# Antibody Fv variants against an Alicyclobacillus glutaredoxin family protein

Target, a glutaredoxin family protein from Alicyclobacillus: MSSNPRVVVYSSPTCSDCNAGKKFLTEHNIDYVDHDVSQQSEADALKKLTGKSIVPTFVINDKILYGFAASREEIEGLLLKSRS

Starting Fv, with heavy (HC) and light (LC) chains each numbered sequentially: VH: DVQLQESGPSLVKPSQTLSLTCSVTGDSQRRRRWSWIRKFPGNRLEYMGYVRYDGGAYYNPSLKSRISITRDTSKNQYYLDLNSVTTEDTATYYCANRSRGYWGQGTLVTVSA VL: DIVLTQSPATLSVTPGNSVSLSCRASQSVQELVHWYQQKSHESPRLLIKYADILASGIPSRFSGSGSGTDFTLSINSVETEDFGMYFCQQSTGYPITFGGGTKLEIK

Predicted starting complex, target first:
């Protein structure tokens, strides 16, 4: 695992919390891979990975976080500081 | 480990402001969200709102004109102010960190003339 | 607001038997449902998060299931320490809302 965080988002284009989370990442210049679960193969992958169908789901350095609004502080802690 | 303690008056008169303090000890985390939740007689729970570590707040729309949640990070204290109370605001008030499941012991506040 | 309806309101059980408690949401909340126990004179205690994940320190006789609108908390072989109130809570929509509770009492 590199020192740069790897960020993956499972999302749906009609999900407002998903869009808020992606906007947050973009505004902070954080690169991420988006998996659009409106594609069945991506929905299946999310279910296999987590056992759930929650969008958005964030995977940050192997840590799984459910919901942007619900997990915002932990996401910020993982992504916004290179220092403590 | 982490302990939350609510403090403030147990009796408040109608039309006054209910003011409570949540004191947090044993927590070294900087990026937290601290919530206020109240339990009415009859066991109904109501989420009141939160304040974030950076001062950002959310208020339940049912309370937004009357509620303020603030913080003093140097004291690790979080404050609830509820204006213009009525007897319907009688409840046990809890501070909590929902993501970790931490709740204070609760404090009963009675609103009575 | 998303309404959570818990049933039954009261559930009487003999220790050693198993029970299931129901929580139904007025609209889909995905798996963003959490269960709390509150005993007399105590603060709520988190039991289950995200429908089916056991919270730290919670005995394995507790389990959860469900997705969408229908959720169940199960207690296998109820012990005397399990009597009290049980609440479900959703975190999909704000304001966060709680169910009205199920009282688990000795038969």
């Amino acid at each position: 695992m590199s020192s740069n965080p790897r960020v993956v988002v499972y999302s749906s284009p009609t999900c407002s919390d998903c869009n808020a989370g992606k906007k947050f990442l973009t505004e902070h210049n954080i690169d991420y891979v988006d998996h659009d679960v409106s594609q069945q193969s991506e929905a299946d992958a999310l279910k296999k990975l987590t056992g759930k169908s929650i969008v958005p789901t964030f995977v940050i350095n192997d840590k799984i976080l459910y919901g942007f609004a619900a997990s915002r502080e932990e996401i910020e802690g993982l992504l916004l500081k290179s220092r403590s | 480990d982490v302990q939350l303690q609510e403090s403030g008056p147990s009796l408040v008169k109608p039309s006054q402001t209910l003011s409570l303090t949540c004191s947090v000890t044993g927590d070294s985390q900087r990026r937290r969200r601290w919530s206020w939740i109240r339990k009415f007689p009859g066991n109904r729970l109501e989420y009141m709102g939160y304040v974030r570590y950076d001062g950002g707040a959310y208020y339940n729309p049912s309370l937004k004109s009357r509620i303020s949640i603030t913080r003093d990070t140097s004291k690790n204290q979080y404050y609830l102010d509820l204006n213009s109370v009525t007897t319907e605001d009688t409840a046990t008030y809890y501070c909590a960190n929902r993501s970790r499941g931490y709740w204070g012991q609760g404090t009963l506040v009675t609103v009575s003339a | 607001d998303i309404v959570l309806t818990q049933s039954p309101a009261t559930l009487s059980v003999t220790p050693g038997n198993s029970v299931s408690l129901s929580c139904r949401a007025s609209q889909s909340v995905q798996e963003l449902v959490h269960w709390y126990q509150q005993k007399s004179h105590e603060s709520p205690r988190l039991l289950i998060k995200y429908a089916d994940i056991l919270a730290s320190g919670i005995p394995s006789r507790f389990s959860g299931s469900g997705s969408g609108t229908d959720f169940t908390l199960s207690i296998n072989s109820v012990e005397t320490e399990d009597f009290g109130m049980y609440f479900c809570q959703q975190s999909t929509g704000y304001p966060i809302t709680f169910g009205g509770g199920t009282k688990l009492e000795i038969k």

All structures and outcomes here are computed predictions, not laboratory measurements.

## 1. LC E31P and LC Y50W

Applied to the starting Fv, LC E31P with LC Y50W is predicted to be highly detrimental to binding. The original residues hydrogen-bond to target S53 and K52 and lie against target K52, I54 and Y66. The variant cannot be placed reliably, so its contacts are unknown; proline may distort the loop, or tryptophan may crowd the site.

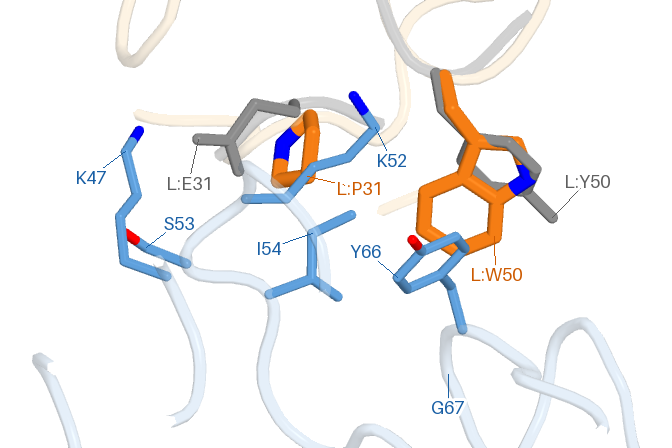
LC Y50W and LC E31P overlaid on the earlier pose near target K52, S53 and Y66, with old side chains gray, new ones orange and target residues blue. In every panel, a dashed line is a polar contact in that particular model; the text goes by what most predictions agree on, which may be fewer bonds.

## 2. HC R33Y, LC S91P and LC G93T

For HC R33Y, LC S91P and LC G93T together, the computed call is favorable, and this variant becomes the baseline. HC 33 trades a salt bridge with target E73 for packing and hydrogen bonds along helical R72, E73 and E76, while HC R32, N97 and S99 gain polar contacts with target E73. LC P91 settles against target A70, and LC T93 makes no lasting contact. No single replacement can be credited.

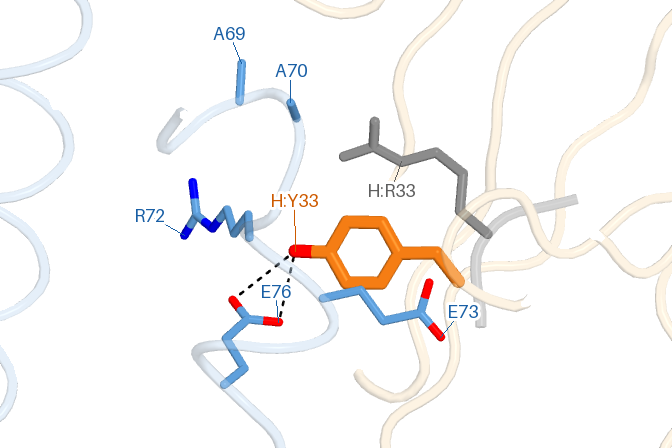
HC R33Y beside target R72, E73 and E76.

## 3. HC Y53T and LC T92I

HC Y53T with LC T92I appears detrimental to predicted binding. HC Y53 rests on target E76 and hydrogen-bonds to it, whereas threonine seems too short to reach. LC 92 only grazes the target either way. The HC R32 salt bridge to target E73 also disappears.

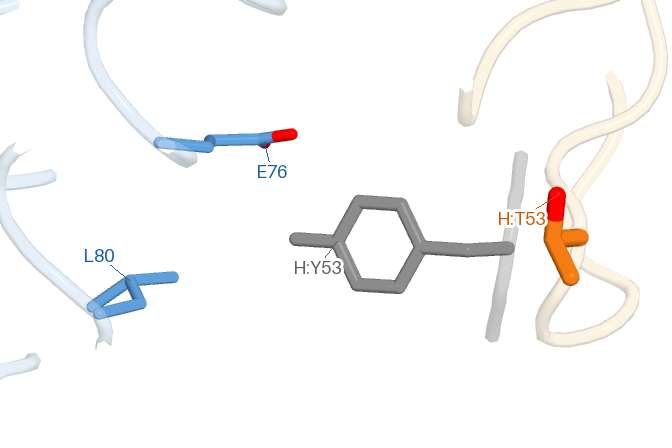
HC Y53T near target E76 and L80.

## 4. HC R32N and HC R52N

In the presence of HC R32N and HC R52N, modelled binding appears diminished. HC N52 removes a positive charge near target R72, but the short, neutral HC N32 gives up the salt bridge to target E73. That loss may outweigh the relief from repulsion.

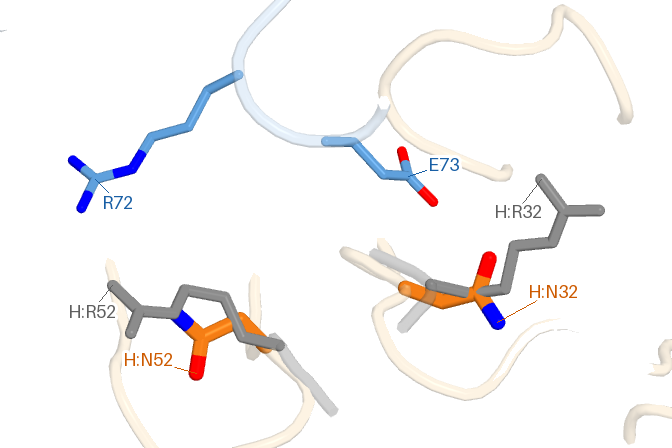
HC R32N and HC R52N near target R72 and E73.

## 5. HC R31E and HC Y53T

The predicted affinity with HC R31E and HC Y53T trails the baseline's by a wide margin. HC 31 leaves target L80 and puts a negative charge near target E73, while HC T53 again misses target E76. Repulsion probably compounds the loss of tyrosine.

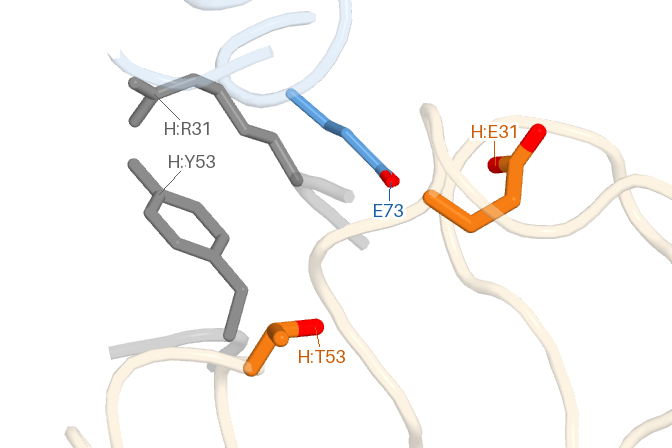
HC R31E and HC Y53T near target E73, with the old binder overlaid on the new pose.

## 6. HC R31Y and LC P91Y

Applied to the baseline, HC R31Y with LC P91Y is predicted to be strongly detrimental. HC Y31 extends its packing from target L80 to E76 and G77, and LC Y91 still meets target A70. LC E31 loses its hydrogen bond to target S53, but the contacts hardly explain so large a drop.

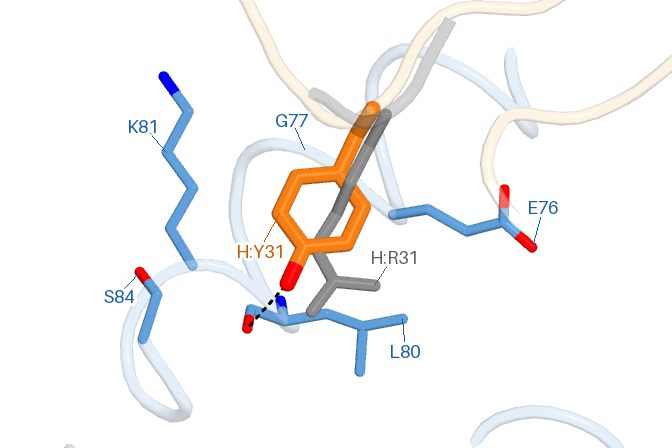
HC R31Y beside target E76, G77 and L80.

## 7. HC Q29I, HC Y33W and HC R52K

The computed call on HC Q29I, HC Y33W and HC R52K is unfavorable. Tryptophan keeps the helix packing but loses hydrogen bonds to target R72 and E76, and HC R32 and N97 release target E73. A new salt bridge from HC K52 to target E76 apparently cannot compensate. HC 29 is peripheral throughout.

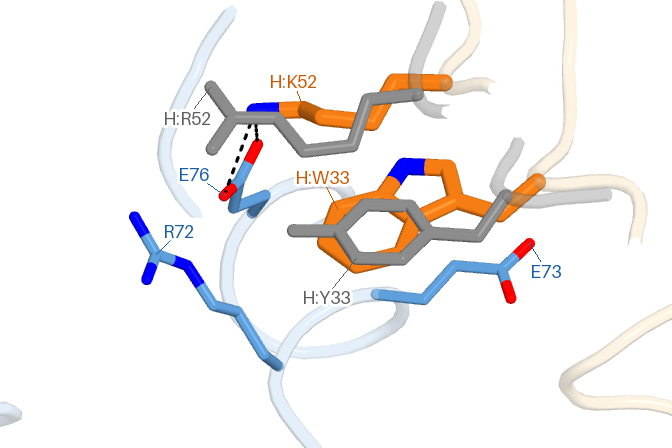
HC Y33W and HC R52K beside target R72, E73 and E76.

## 8. HC R32S, HC Y53F and LC P91T

With HC R32S, HC Y53F and LC P91T, modelled binding appears greatly diminished. Serine reduces the salt bridge with target E73 to a hydrogen bond, phenylalanine lacks the hydroxyl for bonding to target E76, and threonine only brushes target A70. These losses may add up.

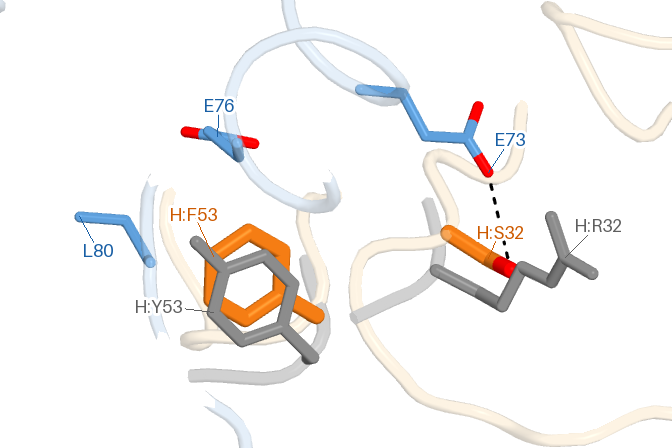
HC Y53F and HC R32S near target E73, E76 and L80.

## 9. HC S99N and LC L32V

The expected affinity with HC S99N and LC L32V falls far below the baseline's. HC 99 still touches target E73 but no longer hydrogen-bonds to it. The smaller LC V32 keeps target I54 and loses Y66. These modest changes leave the size of the drop unexplained.

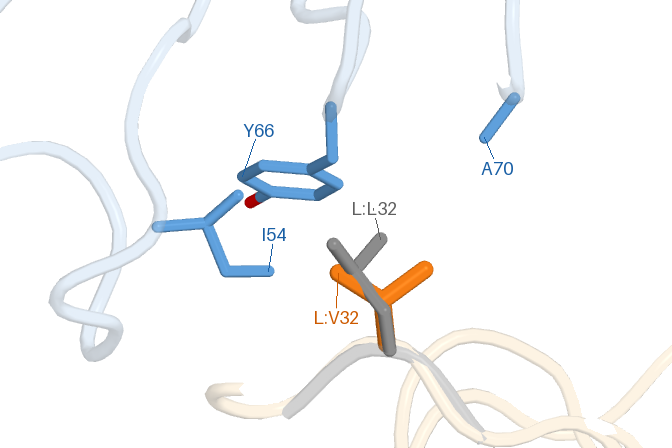
LC L32V near target I54, Y66 and A70.

## 10. HC S99Y and LC D52E

HC S99Y with LC D52E is predicted to be neutral for binding, so the baseline stays. Tyrosine exchanges a hydrogen bond to target E73 for one to the A69 backbone and lies along A70 through E73. LC E52 preserves the salt bridge to target K52. Hydrogen bonds lost by LC E31 and Y50 may offset the added packing.

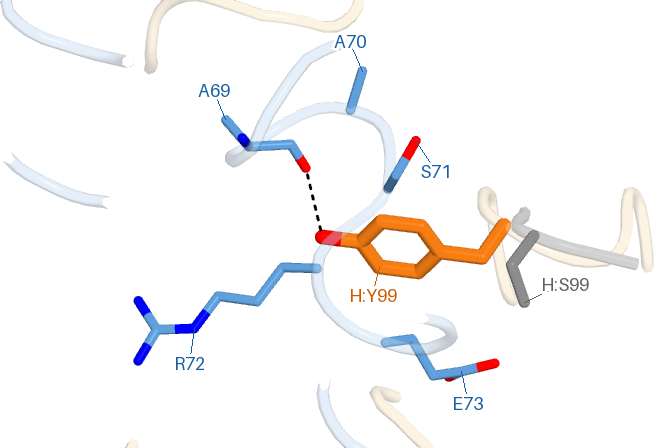
HC S99Y beside target A69 through E73.

## 11. HC R98L and LC L32I

For HC R98L with LC L32I, the computed call is favorable, and both enter the baseline. HC 98 loses a glancing contact with target A69, and LC I32 keeps target I54 but not Y66. HC R52 gains a salt bridge to target E76, while polar contacts from HC R32 and S99 to target E73, and from HC Y33 to target R72, lapse.

The contacts do not explain the gain. Isoleucine may fit this nonpolar spot better than leucine or valine, or shedding a little-used charge may help.

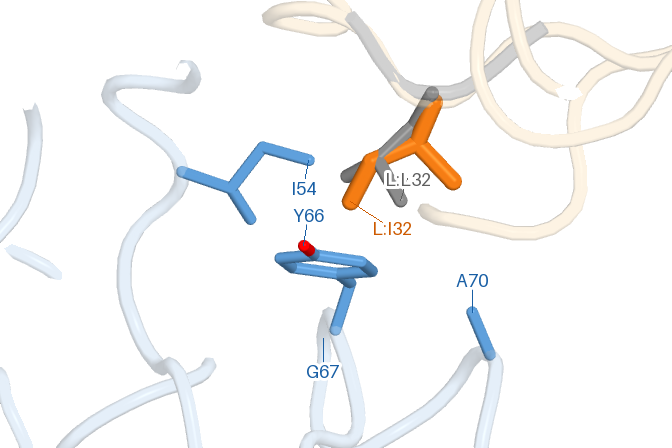
LC L32I near target I54, Y66 and A70.

## 12. LC I53D and LC Y94D

LC I53D with LC Y94D appears inconsequential for predicted binding and is not kept. LC 53 switches from packing against target K52 to a salt bridge, suggesting that either the lysine's carbon chain or its charge can serve. LC 94 loses only a faint contact with target A69.

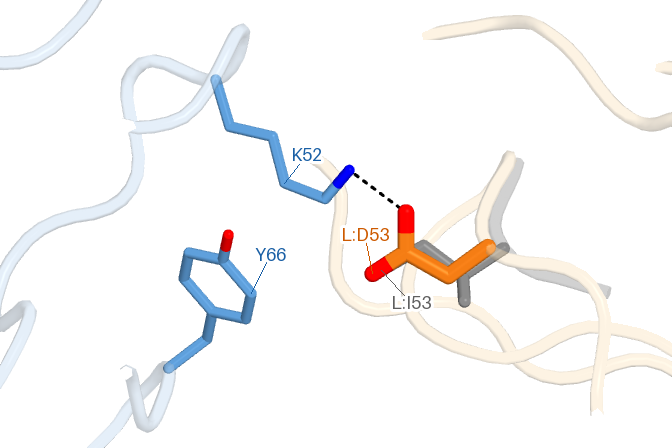
LC I53D near target K52 and Y66.

## 13. HC Q29V, HC S99R and LC P91S

In the presence of HC Q29V, HC S99R and LC P91S, modelled binding appears sharply diminished. HC 99, previously marginal, gains a hydrogen bond to target S71 and a salt bridge to E74, while HC 29 stays clear. However, LC S91 scarcely reaches target A70, and HC R31, HC R52 and LC Y50 lose contacts with target L80, E76 and S71, respectively. Losing proline or accommodating arginine may unsettle the interface.

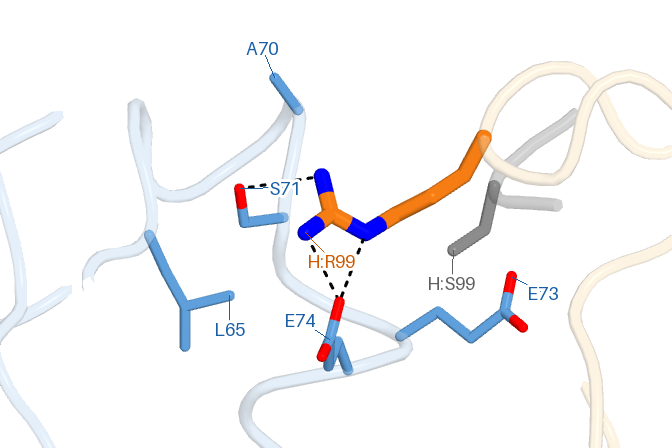
HC S99R beside target S71, E73 and E74.

## 14. HC R30L and HC Y33F

The predicted affinity with HC R30L and HC Y33F roughly equals the baseline's, and neither is kept. HC 30 loses its hydrogen bond to the target R83 backbone. HC F33 gives up target E76 but lies on R72 and E73, and HC R32 regains its salt bridge. The ring may matter more than the hydroxyl here.

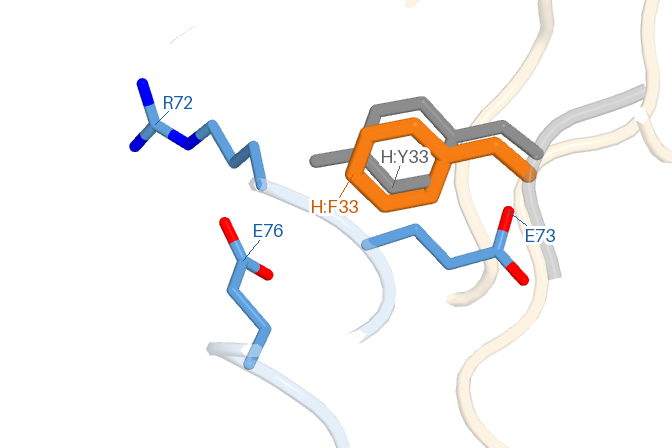
HC Y33F beside target R72, E73 and E76.

## 15. LC Q30Y, LC E31Q and LC P91L

Together, LC Q30Y, LC E31Q and LC P91L are predicted to be detrimental to binding. Packing against target I54 and A70 persists, but LC 30 and 31 lose their hydrogen bonds to the backbone of target V55 and S53. Those bonds, proline's rigidity, or both may matter.

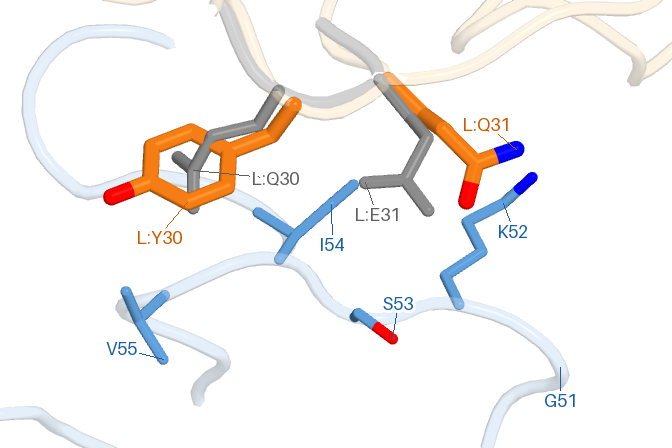
LC E31Q and LC Q30Y beside target K52 through V55.

## 16. HC R30I and HC R32K

The computed call on HC R30I with HC R32K is neutral, leaving the baseline unchanged. The hydrogen bond from HC 30 to target R83 again seems dispensable, and lysine, like the arginine before it, only skims target E73. HC R52 loses its salt bridge without evident cost.

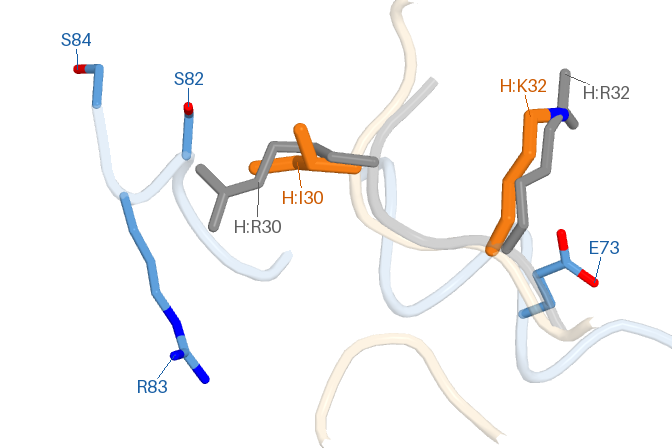
HC R30I and HC R32K near target E73 and R83.

## Final design

Variant 11 is the best overall and is predicted to bind far better than the start, with a confidently modelled interface. It carries HC R33Y, HC R98L, LC L32I, LC S91P and LC G93T.

Final sequence: VH: DVQLQESGPSLVKPSQTLSLTCSVTGDSQRRRYWSWIRKFPGNRLEYMGYVRYDGGAYYNPSLKSRISITRDTSKNQYYLDLNSVTTEDTATYYCANLSRGYWGQGTLVTVSA VL: DIVLTQSPATLSVTPGNSVSLSCRASQSVQEIVHWYQQKSHESPRLLIKYADILASGIPSRFSGSGSGTDFTLSINSVETEDFGMYFCQQPTTYPITFGGGTKLEIK

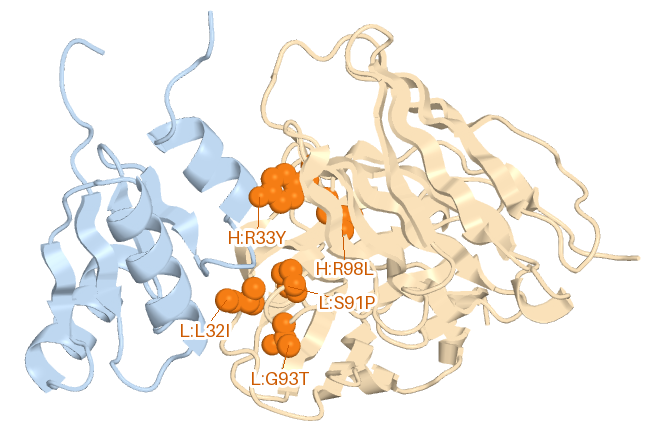
The final complex, with the target pale blue, the binder pale orange and side chains that differ from the start as orange spheres.

## What this target wants

Every variant combines replacements, so preferences at single positions are inferences. At the target's acidic helix, the predictions favor tyrosine or phenylalanine at HC 33, tyrosine at HC 53 against target E76, and a hydrogen-bond donor such as HC N97 for target E73. They also favor keeping HC R31 against target L80.

Along the target's K52 to V55 loop, they favor backbone hydrogen bonds from LC Q30 and E31, isoleucine at LC 32, and an acid at LC 52. Nearby, LC Y50 covers target Y66 and LC P91 meets target A70; every variant that replaces this proline fares worse.

HC 30 and LC 53 appear tolerant. The predictions disfavor an acid at HC 31, a short side chain at HC 53, and proline at LC 31 combined with tryptophan at LC 50. Extra contacts alone do not ensure better predicted binding.